A binder for this bacterial DUF1844 domain-containing protein faced two kinds of chemistry at once. The site combined helices bearing leucine, isoleucine and valine with loops containing arginine, proline and acidic residues. Nonpolar surfaces generally gain from being covered, whereas charged and polar groups need partners to make up for the water they lose, and a nanobody had to reconcile these demands with its binding loops. All structures and outcomes described here were computed by a model, and none was tested experimentally.

Target sequence: MDAAVGDDSLRGAGRRPLDFSTFLISLGTSALVQLGEAPDPTTGGQMTADITGARQTIDLLGIIEEKTRGNLSESEDALLKNLLRDLRLRAIQGNRQEQ

Starting nanobody: QVQLVESGGGLVQAGDSLRLSCAASGRTSGLKTMAWFRQAPGKEREFVAAIMSVFSYKYYADSVRGRFTISKDNAKNTVNLRMNSLKSEDTAIYYCAATRGYDVRTINTAEGYDYWGQGTQVTVSS

This is the structural model for those sequences.
């Protein structure tokens, strides 16, 4: 249980700063929301599948992989490869369910 | 209603290893992220490690990176924290936490978690 930090002036302290891994995860989770596999935080958790949007987001991640080739740390590269593999497999299954 | 129960705490010597477990029960479907936090006497609760159920993504506080390993057993709804090379600075109550959210920007903040265990004590003597 967090102790109260007084008034509202300290809310949000400790949020993780944006770096490349955070950026990649955020794009990946956006694709999960579009696939209907995770709640959409912008709609209060309601889920609406957008398979076309998911494919566009996955394609963007593919472009990022190509444009950053040779310039990523080992952990960044492994993360991006894992994201793409996982999302591409899920997009195939989502496409079949729409048909 | 999700209940989280930690186990595996105890008294160990510096340099030892210890494995904490957190069992989730109740309405556990949809839990997306589980984490460990800790609180030492007189200090604020601090993030230790988290695991997202998607992408197999794991995130660690700098103070434990390379020494602690978080893992999840999906069949048992259990999250484990293997703690190696323990130091006296690791002495704390360790809390398991869980959320149905997956916002990586709040993965290391207590406010990002909806469910909490009661904690298990880890004491590392020098």
């Amino acid at each position: 249980m967090d102790a109260a930090v007084g008034d509202d002036s300290l809310r949000g302290a400790g949020r993780r700063p944006l770096d490349f891994s955070t950026f990649l995860i955020s794009l990946g989770t956006s694709a999960l929301v579009q696939l209907g596999e995770a709640p959409d935080p912008t709609t209060g958790g309601q889920m609406t599948a957008d398979i076309t949007g998911a494919r566009q987001t996955i394609d963007l991640l593919g472009i990022i992989e190509e444009k950053t080739r040779g310039n990523l740390s080992e952990s960044e590269d492994a993360l991006l490869k894992n994201l793409l593999r996982d999302l591409r497999l899920r997009a195939i299954q989502g496409n079949r369910q729409e048909q | 209603q999700v209940q989280l129960v930690e186990s595996g705490g105890g008294l160990v010597q510096a340099g030892d290893s210890l494995r904490l477990s957190c069992a989730a029960s109740g309405r556990t479907s949809g839990l997306k992220t589980m984490a460990w936090f800790r609180q030492a006497p007189g200090k604020e609760r601090e993030f230790v490690a988290a695991i997202m159920s998607v992408f197999s993504y794991k995130y660690y506080a700098d103070s434990v990176r390379g020494r602690f390993t978080i893992s999840k057993d999906n069949a048992k709804n259990t999250v484990n924290l293997r703690m190696n090379s323990l130091k006296s600075e690791d002495t704390a109550i360790y809390y398991c936490a869980a959320t149905r959210g997956y916002d990586v920007r709040t993965i290391n903040t207590a406010e990002g978690y909806d469910y909490w265990g009661q904690g298990t004590q880890v004491t590392v003597s020098s």

Residues are numbered sequentially along each chain, without an antibody numbering scheme. In the starting model, the binder's CDR2 loop lay against the target's helices, from I25 and L32 to L83 and L87, while CDR3 spanned target residues from G14 to P39. Each trial was made from, and compared with, the best design so far.

The first trial combined S53D and F55A in CDR2 and was predicted to be helpful. The binder's F55 had covered the target's G28, L32, L83, D86 and L87. Alanine touched only N82 and L83 but kept the backbone hydrogen bond to D86. Binder position 53, previously without a steady partner, gained a backbone hydrogen bond to the target's R90, placing an acidic residue near a basic one. The nanobody also repositioned, giving up some contacts elsewhere. Neither replacement could be credited alone, and both were carried forward.

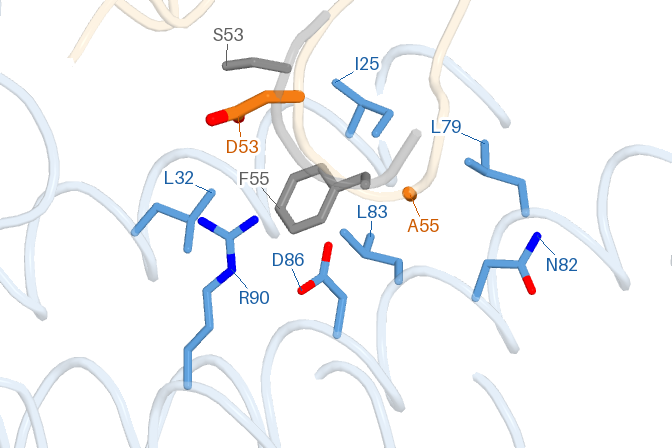
S53D and F55A near target N82, L83, D86 and R90, with old side chains in gray, new ones in orange and target residues in blue. The close-ups each come from a single predicted structure, whose polar contacts are dashed; a bond that most other predictions lack is treated as absent in the text.

T109I, in CDR3, was predicted to be beneficial in the second trial and was retained. Threonine had no steady contact in the preceding design, whereas isoleucine lay against the target's G14 and R15. A larger nonpolar side chain plausibly suited the exposed glycine backbone and the aliphatic part of arginine. The binder moved again, however, bringing its K32 against target A38 and its M52 and V54 against I25, so the gain may not have been purely local.

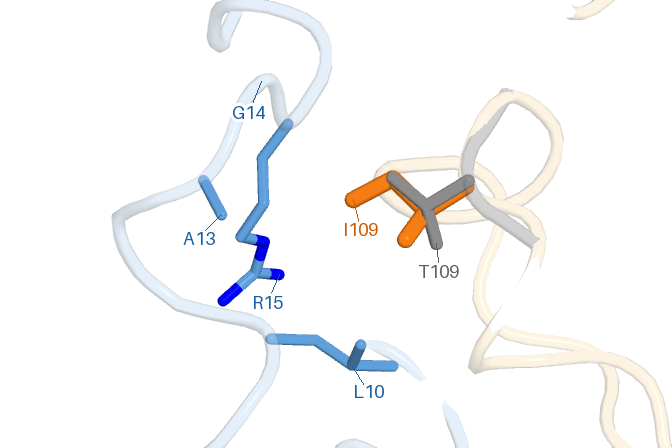
T109I beside target G14 and R15, with the old binder laid onto the new pose.

The third trial, V54L, was predicted to be helpful. At this CDR2 position, valine had touched the target's I25 and L32, while leucine reached G28, T29, L83 and L87. Its extra carbon and more distant branch point probably let it extend into the largely nonpolar space between the helices, part of which the binder's F55 had once covered. The best design so far now carried S53D, V54L, F55A and T109I.

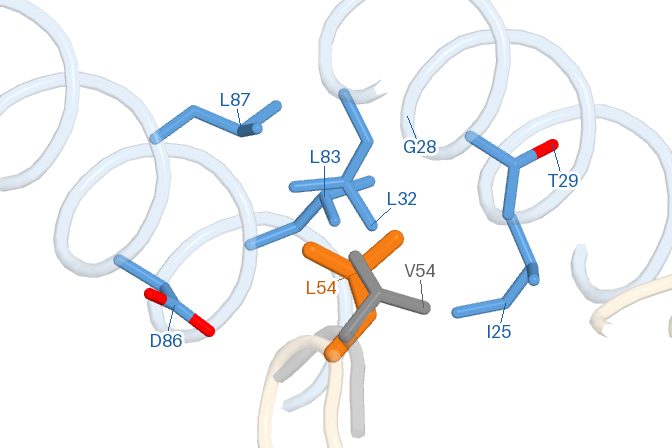
V54L among target G28, T29, L32, L83 and L87.

In the fourth trial, the CDR3 pair Y102K and T106R was predicted to be strongly deleterious. The binder's Y102 had rested on target T29, V33 and A38 and hydrogen-bonded to the P39 backbone, but lysine kept only T29. Arginine at 106 lost the threonine's contact with target R15, and the salt bridge from binder D103 to R15 disappeared. Loss of the ring and repulsion between arginines could both have contributed. The pair was discarded.

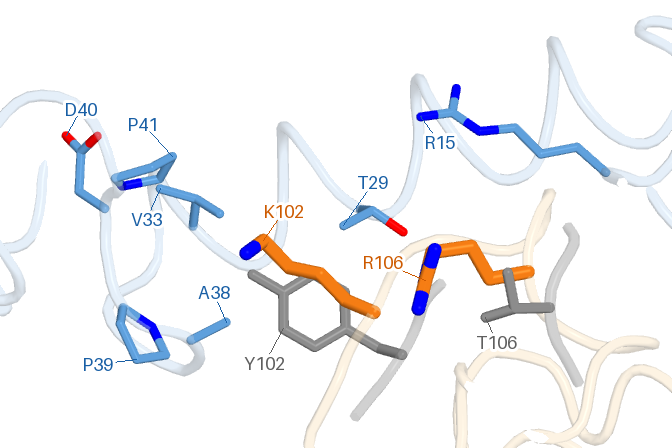
Y102K and T106R with target R15, T29, V33, A38 and P39.

A55S, the fifth trial, was predicted to be very harmful and was dropped. Serine kept the backbone hydrogen bond to target D86 and added hydrogen bonds to the backbone of N82 and L83, but lost alanine's nonpolar contact with L83. In CDR3, the D103 salt bridge and a hydrogen bond from R105 to the target's R16 backbone were also lost. The hydroxyl may have gained little from helical backbone groups that were probably already paired.

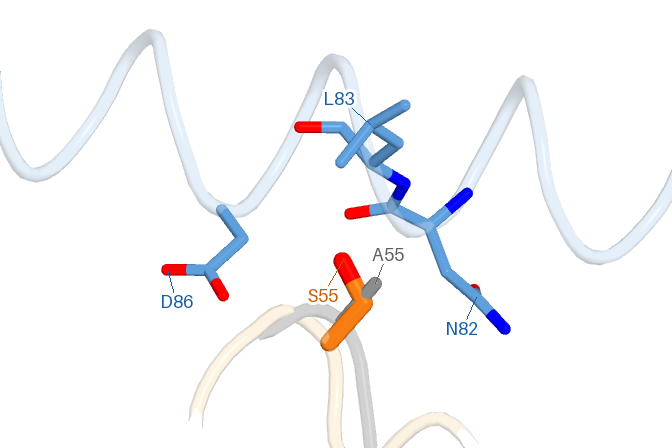
A55S against target N82, L83 and D86.

The sixth trial paired D53S with L54N, a combination predicted to be severely deleterious and not kept. The binder's D53 had by then formed a salt bridge with target R90, and serine removed its charge. Asparagine put a polar amide where leucine had met L83 and L87. The model could no longer place the nanobody reliably, leaving the share of each replacement unknown.

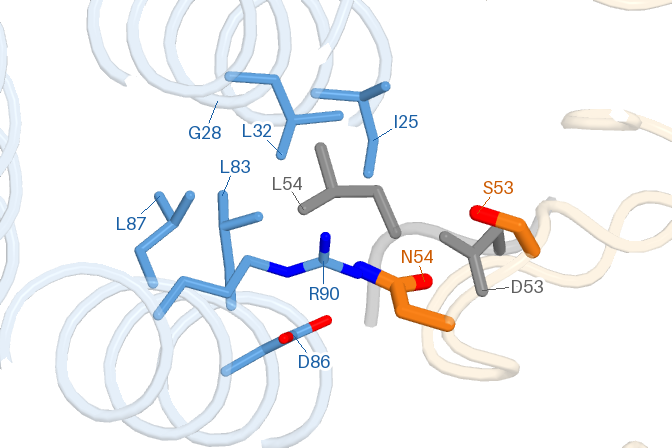
D53S and L54N near target L83, L87 and R90, with the variant laid onto the earlier design's pose.

For the seventh trial, A55W, the prediction was strongly harmful. Tryptophan reached far more of the target than alanine had, including I25, G28, T29, L32 and L87, and hydrogen-bonded to D86. Yet the nanobody shifted, losing its D53 salt bridge to R90 and its K32 contacts with E37 and A38. The bulky ring probably competed for space with the binder's L54. Alanine stayed.

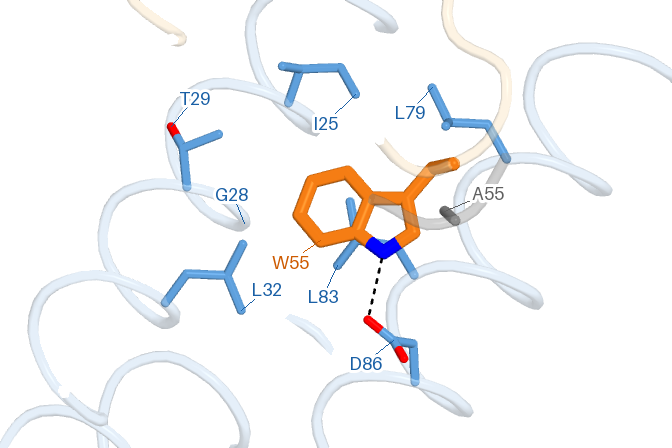
A55W among target I25, G28, T29, L32, L83 and D86.

L54I and Y57G, made together in the eighth trial, were predicted to be highly deleterious and were rejected. The binder's Y57, in CDR2, had hydrogen-bonded to target R16 and lain against R16, I25 and L79. Glycine removed that entire side chain, while isoleucine moved the branch at 54 closer to the backbone. No dependable arrangement of the complex emerged, and the trial could not show whether isoleucine alone was tolerable.

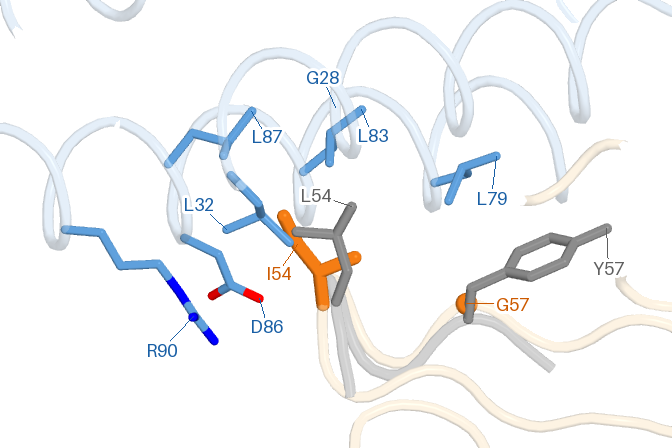
L54I and Y57G with target G28, L79, L83 and L87.

The ninth trial, Y59N, was predicted to be very harmful. This CDR2 tyrosine had lain against target R16, whereas the shorter asparagine found no steady partner. Binder Y57 and R105 each lost an interaction with R16 as well, suggesting that the ring had helped hold the arginine where several residues could engage it. Tyrosine was kept.

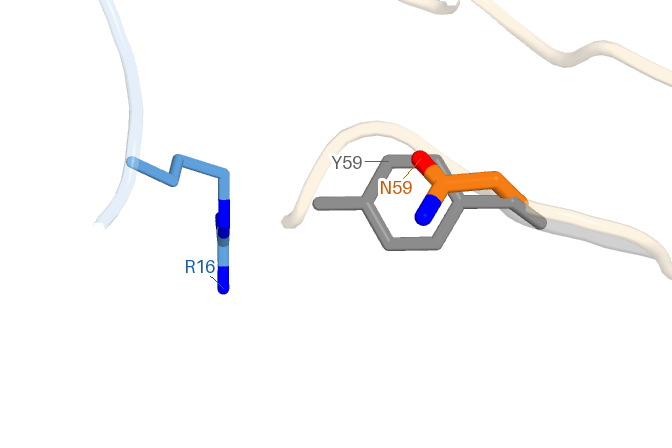
Y59N beside target R16.

With A55P in the tenth trial, the predicted effect was severely deleterious, and the replacement was discarded. The binder's alanine had touched target N82 and L83 and made a backbone hydrogen bond to D86. Proline lacks an amide hydrogen and restricts backbone geometry, either of which might have disrupted this arrangement. The model gave no trustworthy placement from which to judge.

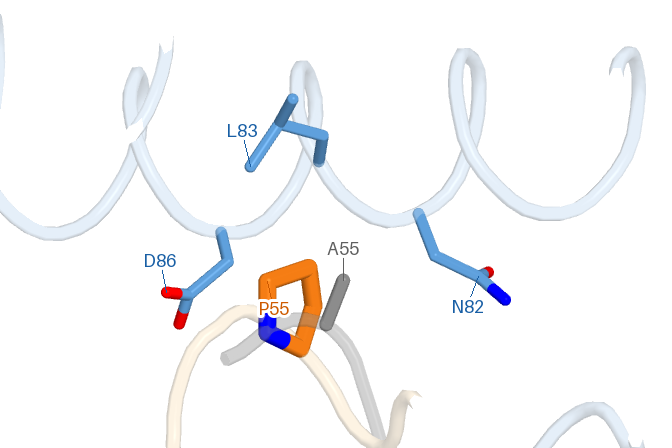
A55P with target N82, L83 and D86.

L54S was predicted to be very harmful in the eleventh trial and was not adopted. The binder's leucine had bridged target G28 and T29 on one side and L83 and L87 on the other, and with serine the docking became uncertain. Because this replacement stood alone, it gave the clearest sign that position 54 needed nonpolar bulk.

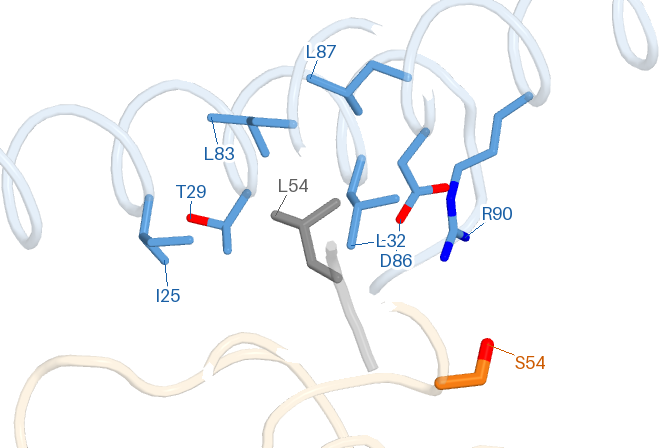
L54S near target T29, L83 and L87, with the variant laid onto the earlier design's pose.

The twelfth trial joined Y57F with D103E and was predicted to be harmful, though not severely. Phenylalanine kept the contacts with target I25 and L79 but, lacking the hydroxyl, lost hold of R16. Glutamate in CDR3 preserved the charge of aspartate without preserving its salt bridge to target R15, perhaps because of its extra length. The nanobody also shifted. Either loss could have mattered, and neither replacement was kept.

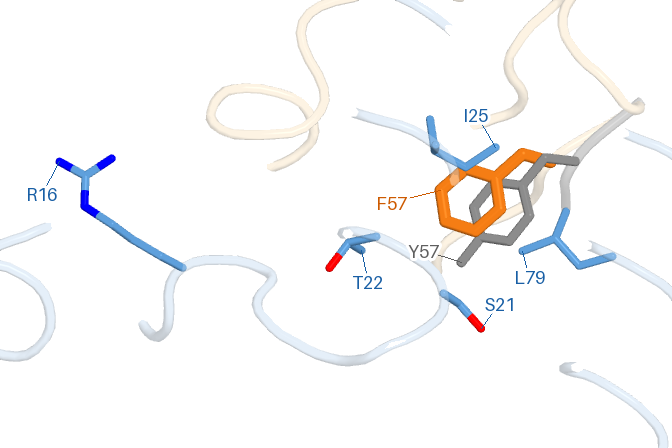
Y57F with target R16, I25 and L79.

In the thirteenth trial, L54H with T106I was predicted to be strongly deleterious and was set aside. Histidine offered a flat, polar ring where leucine had fitted between the target's helices, and isoleucine removed the hydroxyl of a threonine that had touched target R15. The complex could not be modelled with confidence. Histidine seemed the likelier cause given the serine result, but it was not tested alone.

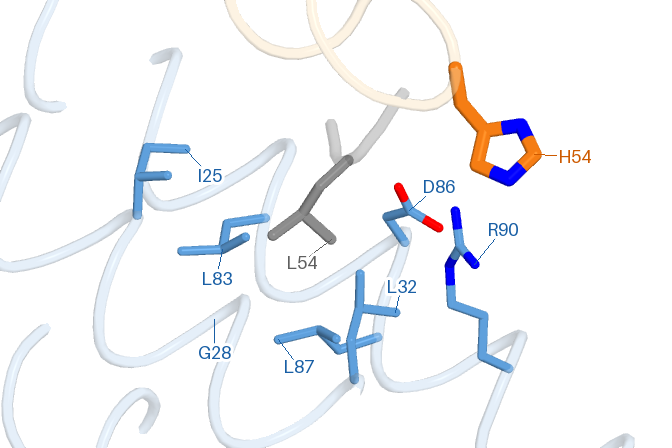
L54H near target G28, L83 and L87, with the variant laid onto the earlier design's pose.

Y57L, the fourteenth trial, was predicted to be very harmful and was dropped. Like phenylalanine, leucine still met target I25 and L79 but let go of R16. The nanobody settled differently, and its Y102 lost the hydrogen bond to the target's P39 backbone. Nonpolar contact alone therefore appeared insufficient at 57, where tyrosine served both the helices and the arginine.

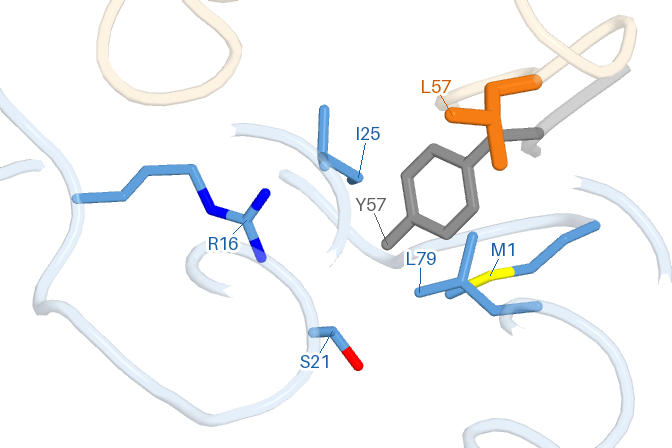
Y57L with target R16, I25 and L79.

The fifteenth trial reversed a CDR3 charge with E111R and was predicted to be neutral. Glutamate had no steady contact, and arginine only grazed the target's L10. The position apparently lay too far toward the edge of the interface for its charge to matter. The best design so far kept glutamate.

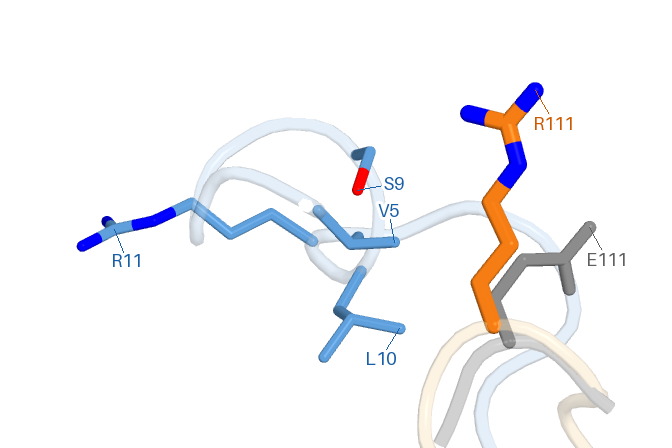
E111R near target S9, L10 and R11.

I109L was predicted to be harmless in the sixteenth trial, but brought no gain and was not carried forward. Leucine covered target G14 and R15 just as isoleucine had, although binder R105 lost contact with target T22. This patch seemed to reward nonpolar surface without distinguishing between the two shapes.

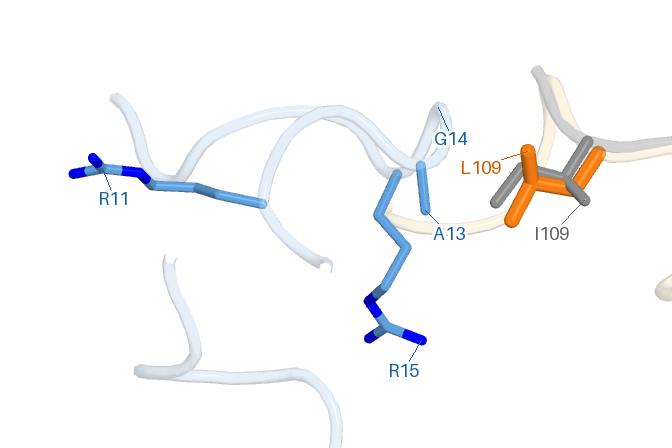
I109L against target G14 and R15.

The seventeenth trial, Y102R, was predicted to be highly deleterious and was rejected. Arginine merely brushed target T29, forfeiting the tyrosine's contacts with V33, A38 and the P39 backbone, and binder L54 lost T29. Together with the earlier lysine, this suggested that a flexible cation was a poor substitute for the ring, despite the target's nearby E37 and D40.

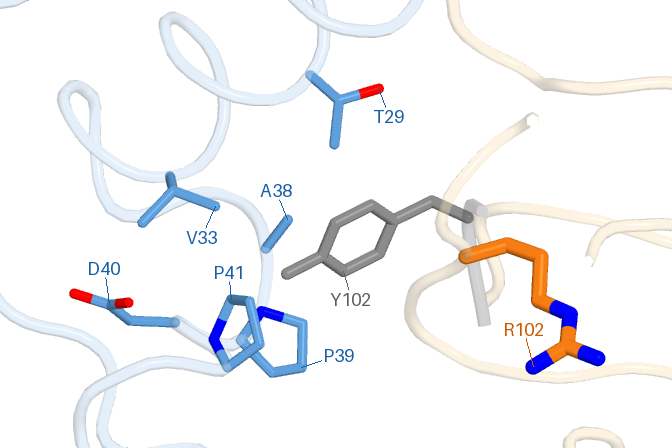
Y102R with target T29, V33, A38 and P39.

M52W, in CDR2, was predicted to be very harmful in the eighteenth trial, so methionine remained. Both side chains touched target I25. With tryptophan, binder L54 exchanged its T29 contact for one with D86, and R105 lost a hydrogen bond to the target's R16 backbone. The rigid ring may have crowded its neighbours, although these modest changes did not fully explain so large a penalty.

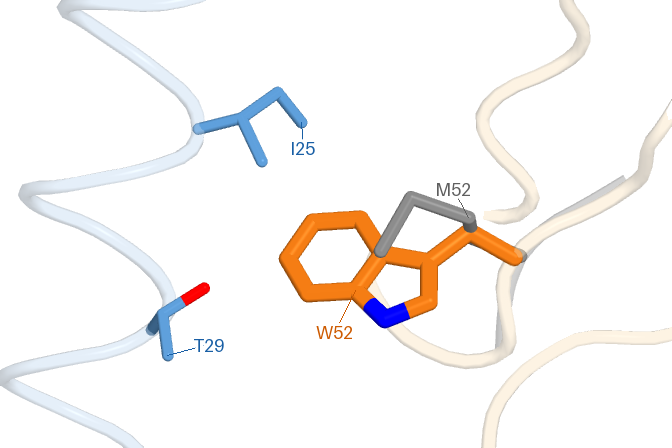
M52W beside target I25 and T29.

In the nineteenth trial, V104D in CDR3 was predicted to be strongly deleterious and was discarded. Valine had lain against target T22 and I25. Aspartate kept I25 and the backbone hydrogen bond to R16, traded T22 for S26, and gained a salt bridge to R16. Meanwhile, binder Y102 lost V33 and its P39 hydrogen bond, and K32 lost A38. The new ion pair probably could not repay these losses and the cost of placing a charge against I25.

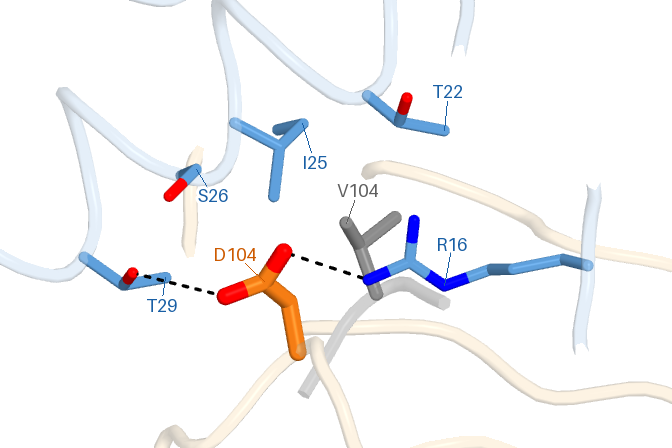
V104D among target R16, T22, I25 and S26.

The best design overall was that of the third trial, carrying S53D, V54L, F55A and T109I. It was predicted to be far better than the starting nanobody, and its interface was modelled with confidence.

Final nanobody: QVQLVESGGGLVQAGDSLRLSCAASGRTSGLKTMAWFRQAPGKEREFVAAIMDLASYKYYADSVRGRFTISKDNAKNTVNLRMNSLKSEDTAIYYCAATRGYDVRTINIAEGYDYWGQGTQVTVSS

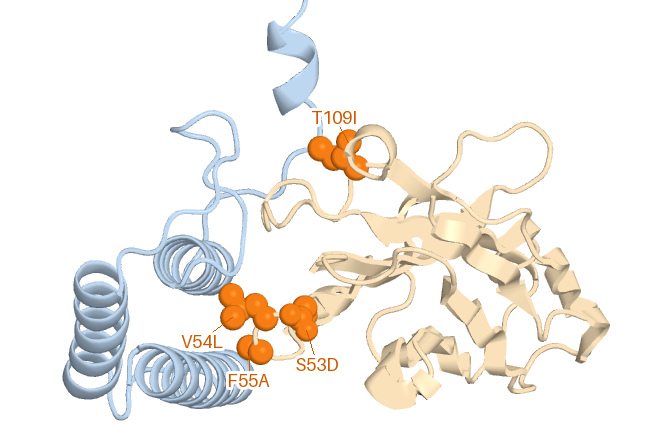
The final complex, with the target in pale blue, the binder in pale orange and side chains that differ from the start as orange spheres.

Against the target's helices, the predictions favored leucine at binder position 54, reaching L83 and L87, with a small nonpolar alanine at 55 whose backbone could bond to D86. Methionine at 52 and valine at 104 covered I25. Tyrosines were favored at 57 and 59 around target R16, and at 102 over V33, A38 and P39. Isoleucine or leucine at 109 suited G14 and R15. Aspartates at 53 and 103 paired with target R90 and R15, although neither was tested in isolation.

The predictions disfavored small or polar residues at 54, serine or proline at 55, tryptophan at 52 or 55, positive charge at 102, negative charge at 104, and loss of the rings that held R16. Added hydrogen bonds, salt bridges or contact area were not expected to strengthen binding when they disturbed this fit.